Side-chain changes in a nanobody against a DUF3828 protein

The target was a DUF3828 domain-containing protein from Enterobacteriaceae. The site combined a helical patch rich in isoleucine with a short strand and the partly acidic loops around it. Every structure and effect described here was predicted, and none rests on a binding measurement.

Target sequence: MKSNLILAILLLPTLASAAQKFPPEVSAALQFNKWYISQIIIGKEPLKNYEALRPYVTRETISKLKAMDKLDPDEYDVPDVDMFIKAQGYEDDWGIVSARALDYDAACMQVYISFGKKRDHTVIDCMVKEDGVWKVESVASMNISDNLMME

Starting nanobody: EVQLVESGGGVVQPGGSLRLSCAASGFTLSDHLMYWYRQAAGIERELIAAIMINGAPSYVDSVKGRFTISRDNSENTMYLQMNSLRAEDTGLYYCARFTGRQRLYKPDEGLDSWGQGTLVTVSS

Predicted structure:
């Protein structure tokens, strides 16, 4: 006797909770910049909180920040732009931080970090590994103006 | 017209809890960086908490772990849940809207709107 064939196609919705994973150096740069901007927003000065910087920033860079903090602004040209976010202020949406790109050179992994919904303000974090942990060594600005033009 | 109305203040014993509300009208609260401030008698206002446009909170050390800032976008209302209250928390509590670029480390210079405040008294 013929058996009935019933093909039950179980379309299991793939419960692909594909957790988006960034490379470790990108995750570290994101974590640092999100933390950093959150401190500025609440009126803290994270640039001079060397203990709080230590998980995110290399010892060499912290040592250089300490040295710069000791300079007499009346005698030396001390930057008034924050060295990590490359700005004198912030906009109300700068708590939105995104990683845009990853590149590299011989010195470091370069992570492109943008602030704000429009991503109009971008910095480049030079990430290096220190004692097995990815940390910020230096920061460059994507917002370049002529400051080497001769008068 | 932009308005901020604080409510939920009252008298509470040390260790008690209160929940403050900040009802906004004339603008969409979730489009702005929003702050809670407090002012004790004879003291300048102090920033205590912020909620960013993406909903992430930030706190000063004196309230971290005891206070929780949040918002309900459908009610256009921001909240401050205050737990483990201390006598030092007594004061007038304000919500404020940030609407401008300002210099780093001086967030109160970018604020353009304040509520009238709600009084919190912590006494035994």

Residues are numbered sequentially along each chain, not by an antibody scheme. In the starting model, the binder's CDR3 ran along the target's strand, with Q102 and L104 making backbone hydrogen bonds to target Y90 and Q88. Binder L33, Y35, L47 and M52 covered target I41 and I42 on the helix, and framework D61 formed a salt bridge with target K44. Each variant of the nanobody was made from the best design so far and compared with it.

M52I, in CDR2, left the ranking about where it was. The methionine had rested against target S38 and I41, whereas the shorter, branched isoleucine met target G95. One contact may have made up for the others, and methionine stayed.

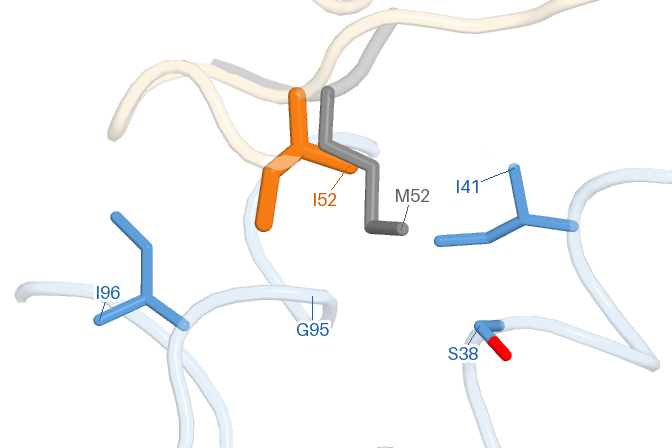
M52I is shown beside target S38, I41, G95 and I96, with the old side chain gray, the new one orange and the target's residues blue. In every panel, a dashed line is a polar contact in that particular model; the text counts only contacts that most of the models share.

Next door, I53N ranked worse and was dropped. The isoleucine had lain against target D92, D93 and I96, and with asparagine the nanobody could not be placed reliably. A polar amide may be a poor substitute for a nonpolar surface against this loop, but there was no trustworthy structure to confirm that.

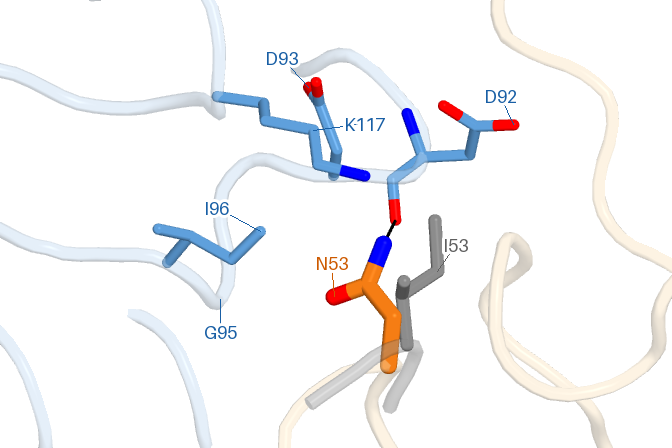
I53N is shown with target D92, D93, G95, I96 and K117.

With F98Q, in CDR3, predicted affinity rose. The phenylalanine had contacted target Y90 and D92, while glutamine kept only D92, and binder P107 lost its contact with target G43. Those losses do not account for a gain, though a polar side chain may be more comfortable than a phenyl ring beside a charged aspartate. F98Q was carried forward.

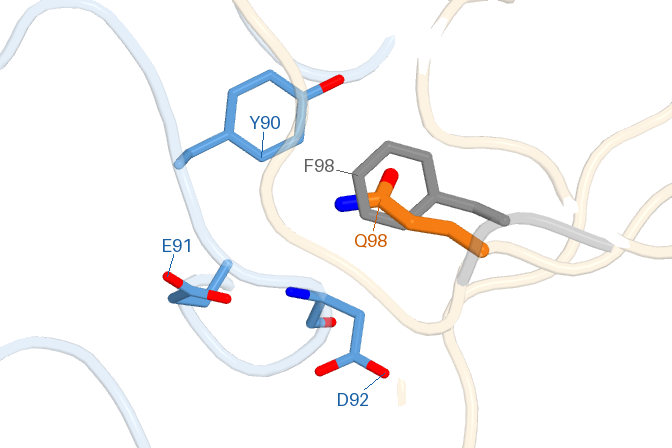
F98Q is shown next to target Y90, E91 and D92.

Back in CDR2, I53T made no appreciable difference to the ranking. In this background the isoleucine contacted only target D93, and threonine did the same. Elsewhere, binder N54, S58 and P107 picked up contacts with target I96, I41 and G43, respectively, while binder Q98 left target D92. Threonine retains a branched shape and a methyl group, which may be why it was tolerated where asparagine had not been. The change was not adopted.

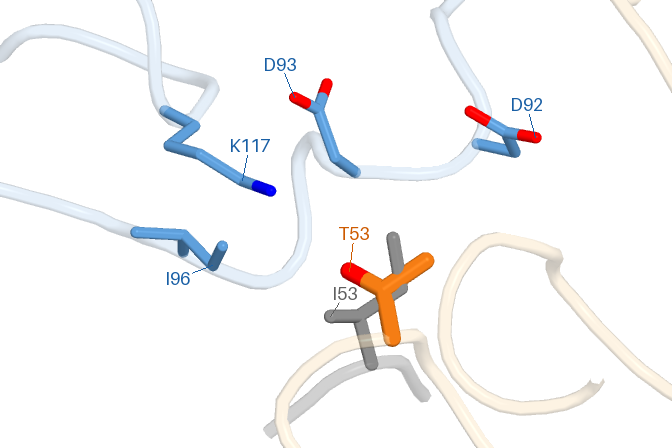
I53T is shown among target D92, D93, I96 and K117.

S58R, also in CDR2, sent computed binding sharply down. The serine had formed a hydrogen bond to the backbone of target S38 and sat against target I42, and the arginine variant gave no dependable model of the complex. A long, charged side chain probably did not fit so close to the helix. Serine was retained.

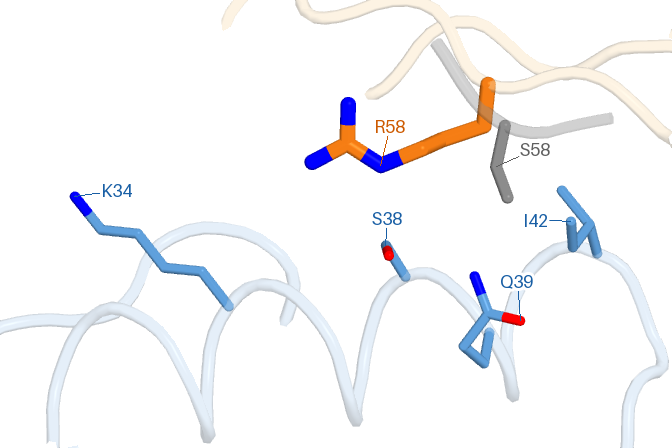
S58R is shown with target K34, S38, Q39 and I42.

Y35A, in CDR1, ranked far worse and was discarded. The tyrosine had linked the two halves of the site, lying on target I41 and making hydrogen bonds to both the I41 backbone and target Y90. Alanine has neither the ring nor the hydroxyl for that job, and the variant's position on the target was uncertain. The result suggested that this tyrosine was an anchor.

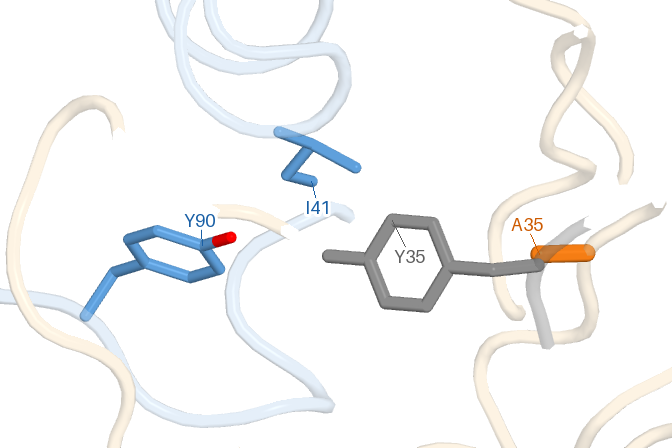
Y35A is shown beside target I41 and Y90.

The next variant combined D31P in CDR1 with G100I and Q102M in CDR3, and predicted affinity fell steeply. Binder D31 had made no consistent contact, and G100 had only grazed target Y90, E91 and D92. Binder Q102 had lain against target Y90 and hydrogen-bonded to it through both backbone and side chain. No reliable complex emerged for the variant. Proline could have distorted CDR1, isoleucine could have crowded the strand, and methionine lacks glutamine's amide, but the effects could not be separated. None of the changes was kept.

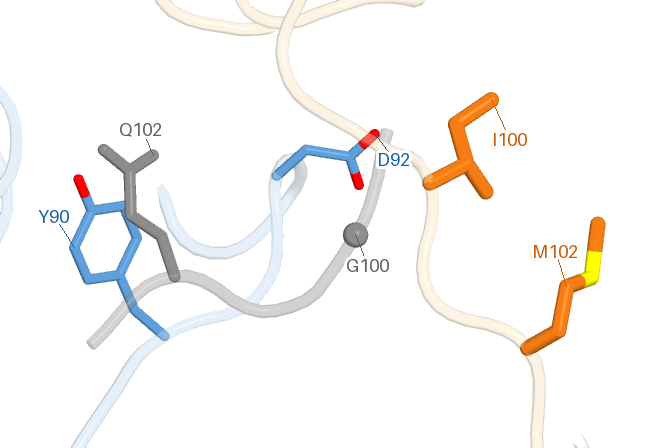
Q102M and G100I are shown near target Y90 and D92, with the variant laid onto the earlier design's pose.

With T99Y, in CDR3, computed binding went down, so threonine remained. Both side chains merely brushed target D92, and the contacts offered no explanation for the loss.

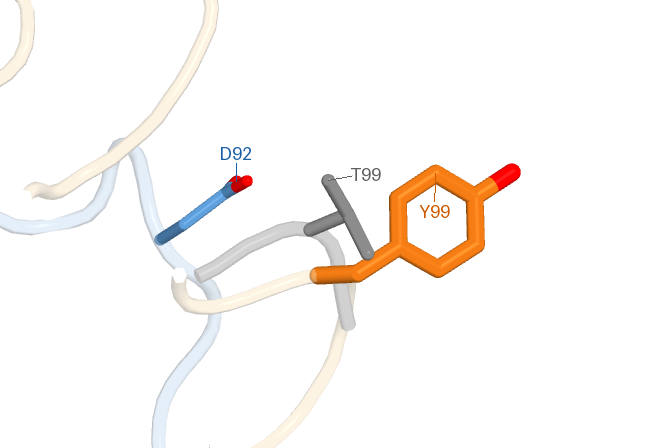
T99Y is shown next to target D92.

N54D, in CDR2, ranked better. The asparagine had only skimmed target G95, whereas the aspartate formed a salt bridge with target K34 on the helix. Binder M52 also gained a contact with target G95. The two side chains are nearly the same size, so the likely benefit was a negative charge within reach of the lysine. N54D joined F98Q in the best design so far.

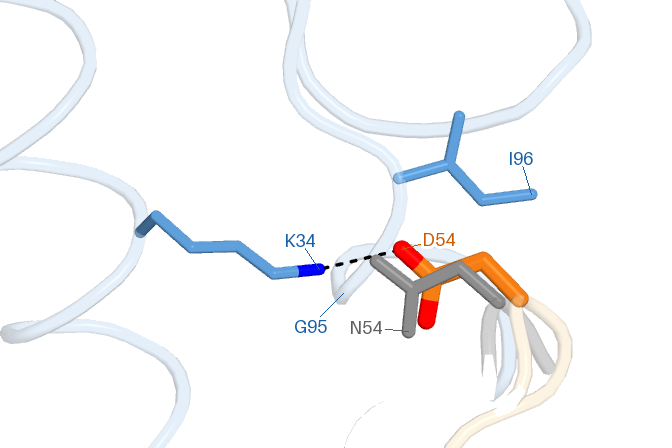
N54D is shown with target K34, G95 and I96.

L104S, in CDR3, lowered predicted affinity. The leucine had nestled among target I40, D82, Q88, G89 and Y90. Serine preserved the backbone hydrogen bond to target Q88 but none of that packing. Binder Y105 gained a contact with target I40, while binder M52 and R101 lost theirs with target G95 and G89. A small polar group apparently could not fill this partly hydrophobic recess, and leucine stayed.

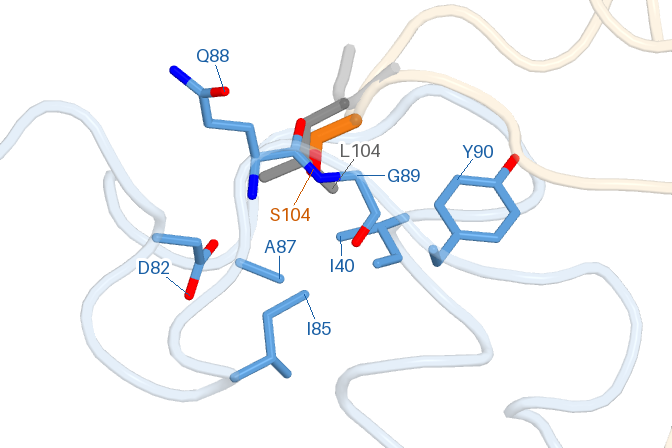
L104S is shown among target I40, D82, I85, Q88, G89 and Y90.

H32F in CDR1, S58A in CDR2 and R101Y in CDR3 came together, and computed binding went up. Binder position 32 stayed in marginal contact with target D92. Alanine at 58 gave up serine's hydrogen bond and packing with target S38 but still met target I42. At 101, tyrosine lost arginine's salt bridge to target E91, yet kept the packing on target G89 and E91 and the hydrogen bond from its own backbone to E91. It also added packing on target Y90 and a hydrogen bond to the G89 backbone. Elsewhere, the backbone of binder G100 gained a hydrogen bond to target D92, and binder Y105 lost one to target D82. A closer fit along the strand was a plausible cause, though no change was tested alone. All three were carried forward.

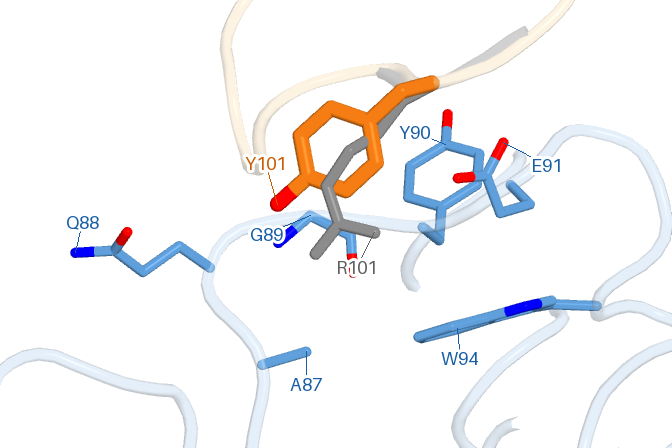
R101Y is shown with target A87, Q88, G89, Y90, E91 and W94.

I53L, in CDR2, left predicted affinity essentially unchanged. Leucine kept isoleucine's contacts with target D93 and I96 and exchanged target D92 for K117. This was consistent with a position that accepted several shapes provided they offered some nonpolar surface. Isoleucine was retained.

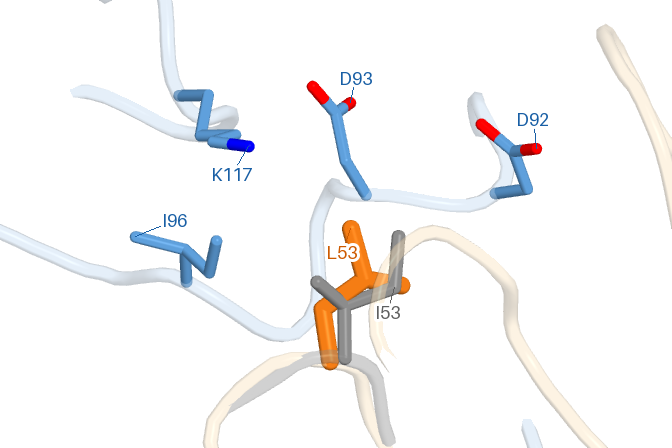
I53L is shown beside target D92, D93, I96 and K117.

R103Q, in CDR3, ranked about level with the best design so far and was not taken up. Arginine and glutamine each made only glancing contact with target Q88 and G89, so the positive charge probably contributed little here.

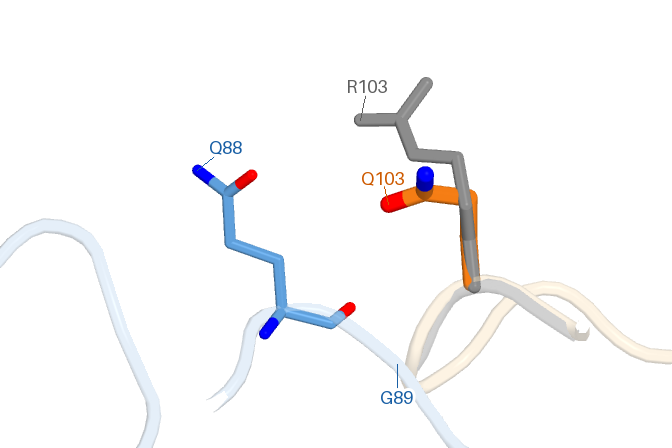
R103Q is shown near target Q88 and G89.

With Q102G, in the same loop, predicted affinity fell. Glycine maintained the backbone hydrogen bond to target Y90 but lost glutamine's packing against it. Binder Q98 and L104 also lost contacts with target D92 and Y90, and binder Y101 lost its backbone hydrogen bond to target E91. In return, binder Y105 regained its hydrogen bond to target D82, and P107 its contact with target G43. Removing the side chain may have both uncovered Y90 and loosened the loop. Glutamine stayed.

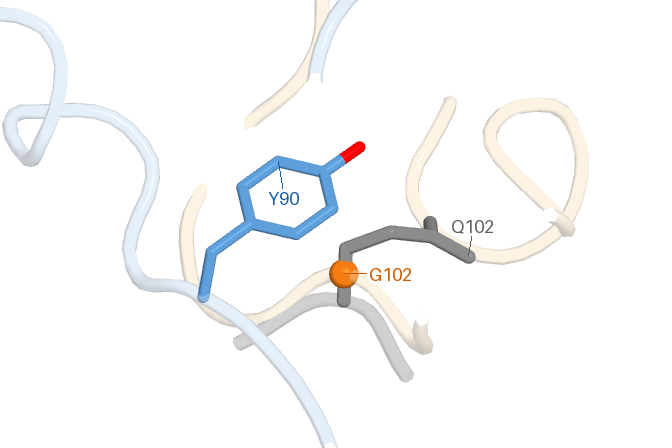
Q102G is shown next to target Y90.

A58Y, in CDR2, ranked far worse and was rejected. The alanine had contacted target I42, and tyrosine reached both S38 and I42, so the loss came despite added contact. Given the earlier result with arginine, the simplest inference was that this position had room for only a small side chain.

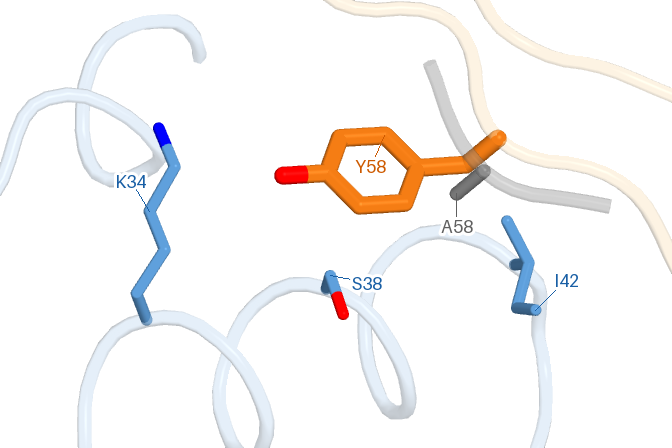
A58Y is shown with target K34, S38 and I42.

The best design overall carried H32F, N54D, S58A, F98Q and R101Y. It ranked far better than the start, and its interface was predicted with moderate confidence.

Final nanobody: EVQLVESGGGVVQPGGSLRLSCAASGFTLSDFLMYWYRQAAGIERELIAAIMIDGAPAYVDSVKGRFTISRDNSENTMYLQMNSLRAEDTGLYYCARQTGYQRLYKPDEGLDSWGQGTLVTVSS

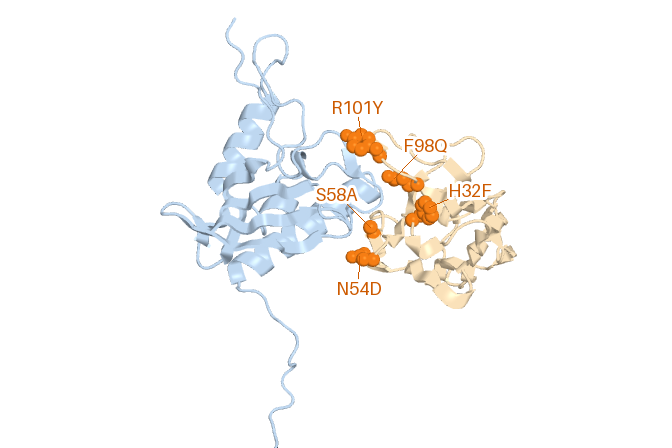
The whole final complex is shown with the target pale blue, the binder pale orange and the side chains that differ from the start as orange spheres.

The predictions favor a binder that holds the target's helix and strand together. Its main supports are a tyrosine at 35 bridging target I41 and Y90, a hydrophobic side chain such as leucine at 104 beside target I40, and a glutamine at 102 covering target Y90, with the CDR3 backbone hydrogen-bonded along the strand. They also favor aspartate at 54 opposite target K34, glutamine over phenylalanine at 98 beside target D92, and a small residue at 58. Tyrosine at 101 appears to suit the strand, although its support comes only from a combined change. Binder positions 52 and 103 tolerated the substitutions tried, and 53 accepted isoleucine, leucine or threonine. The predictions argue against bulk at 58, asparagine at 53, tyrosine at 99, the combination of D31P, G100I and Q102M, and cutting back the side chains at 35, 102 or 104.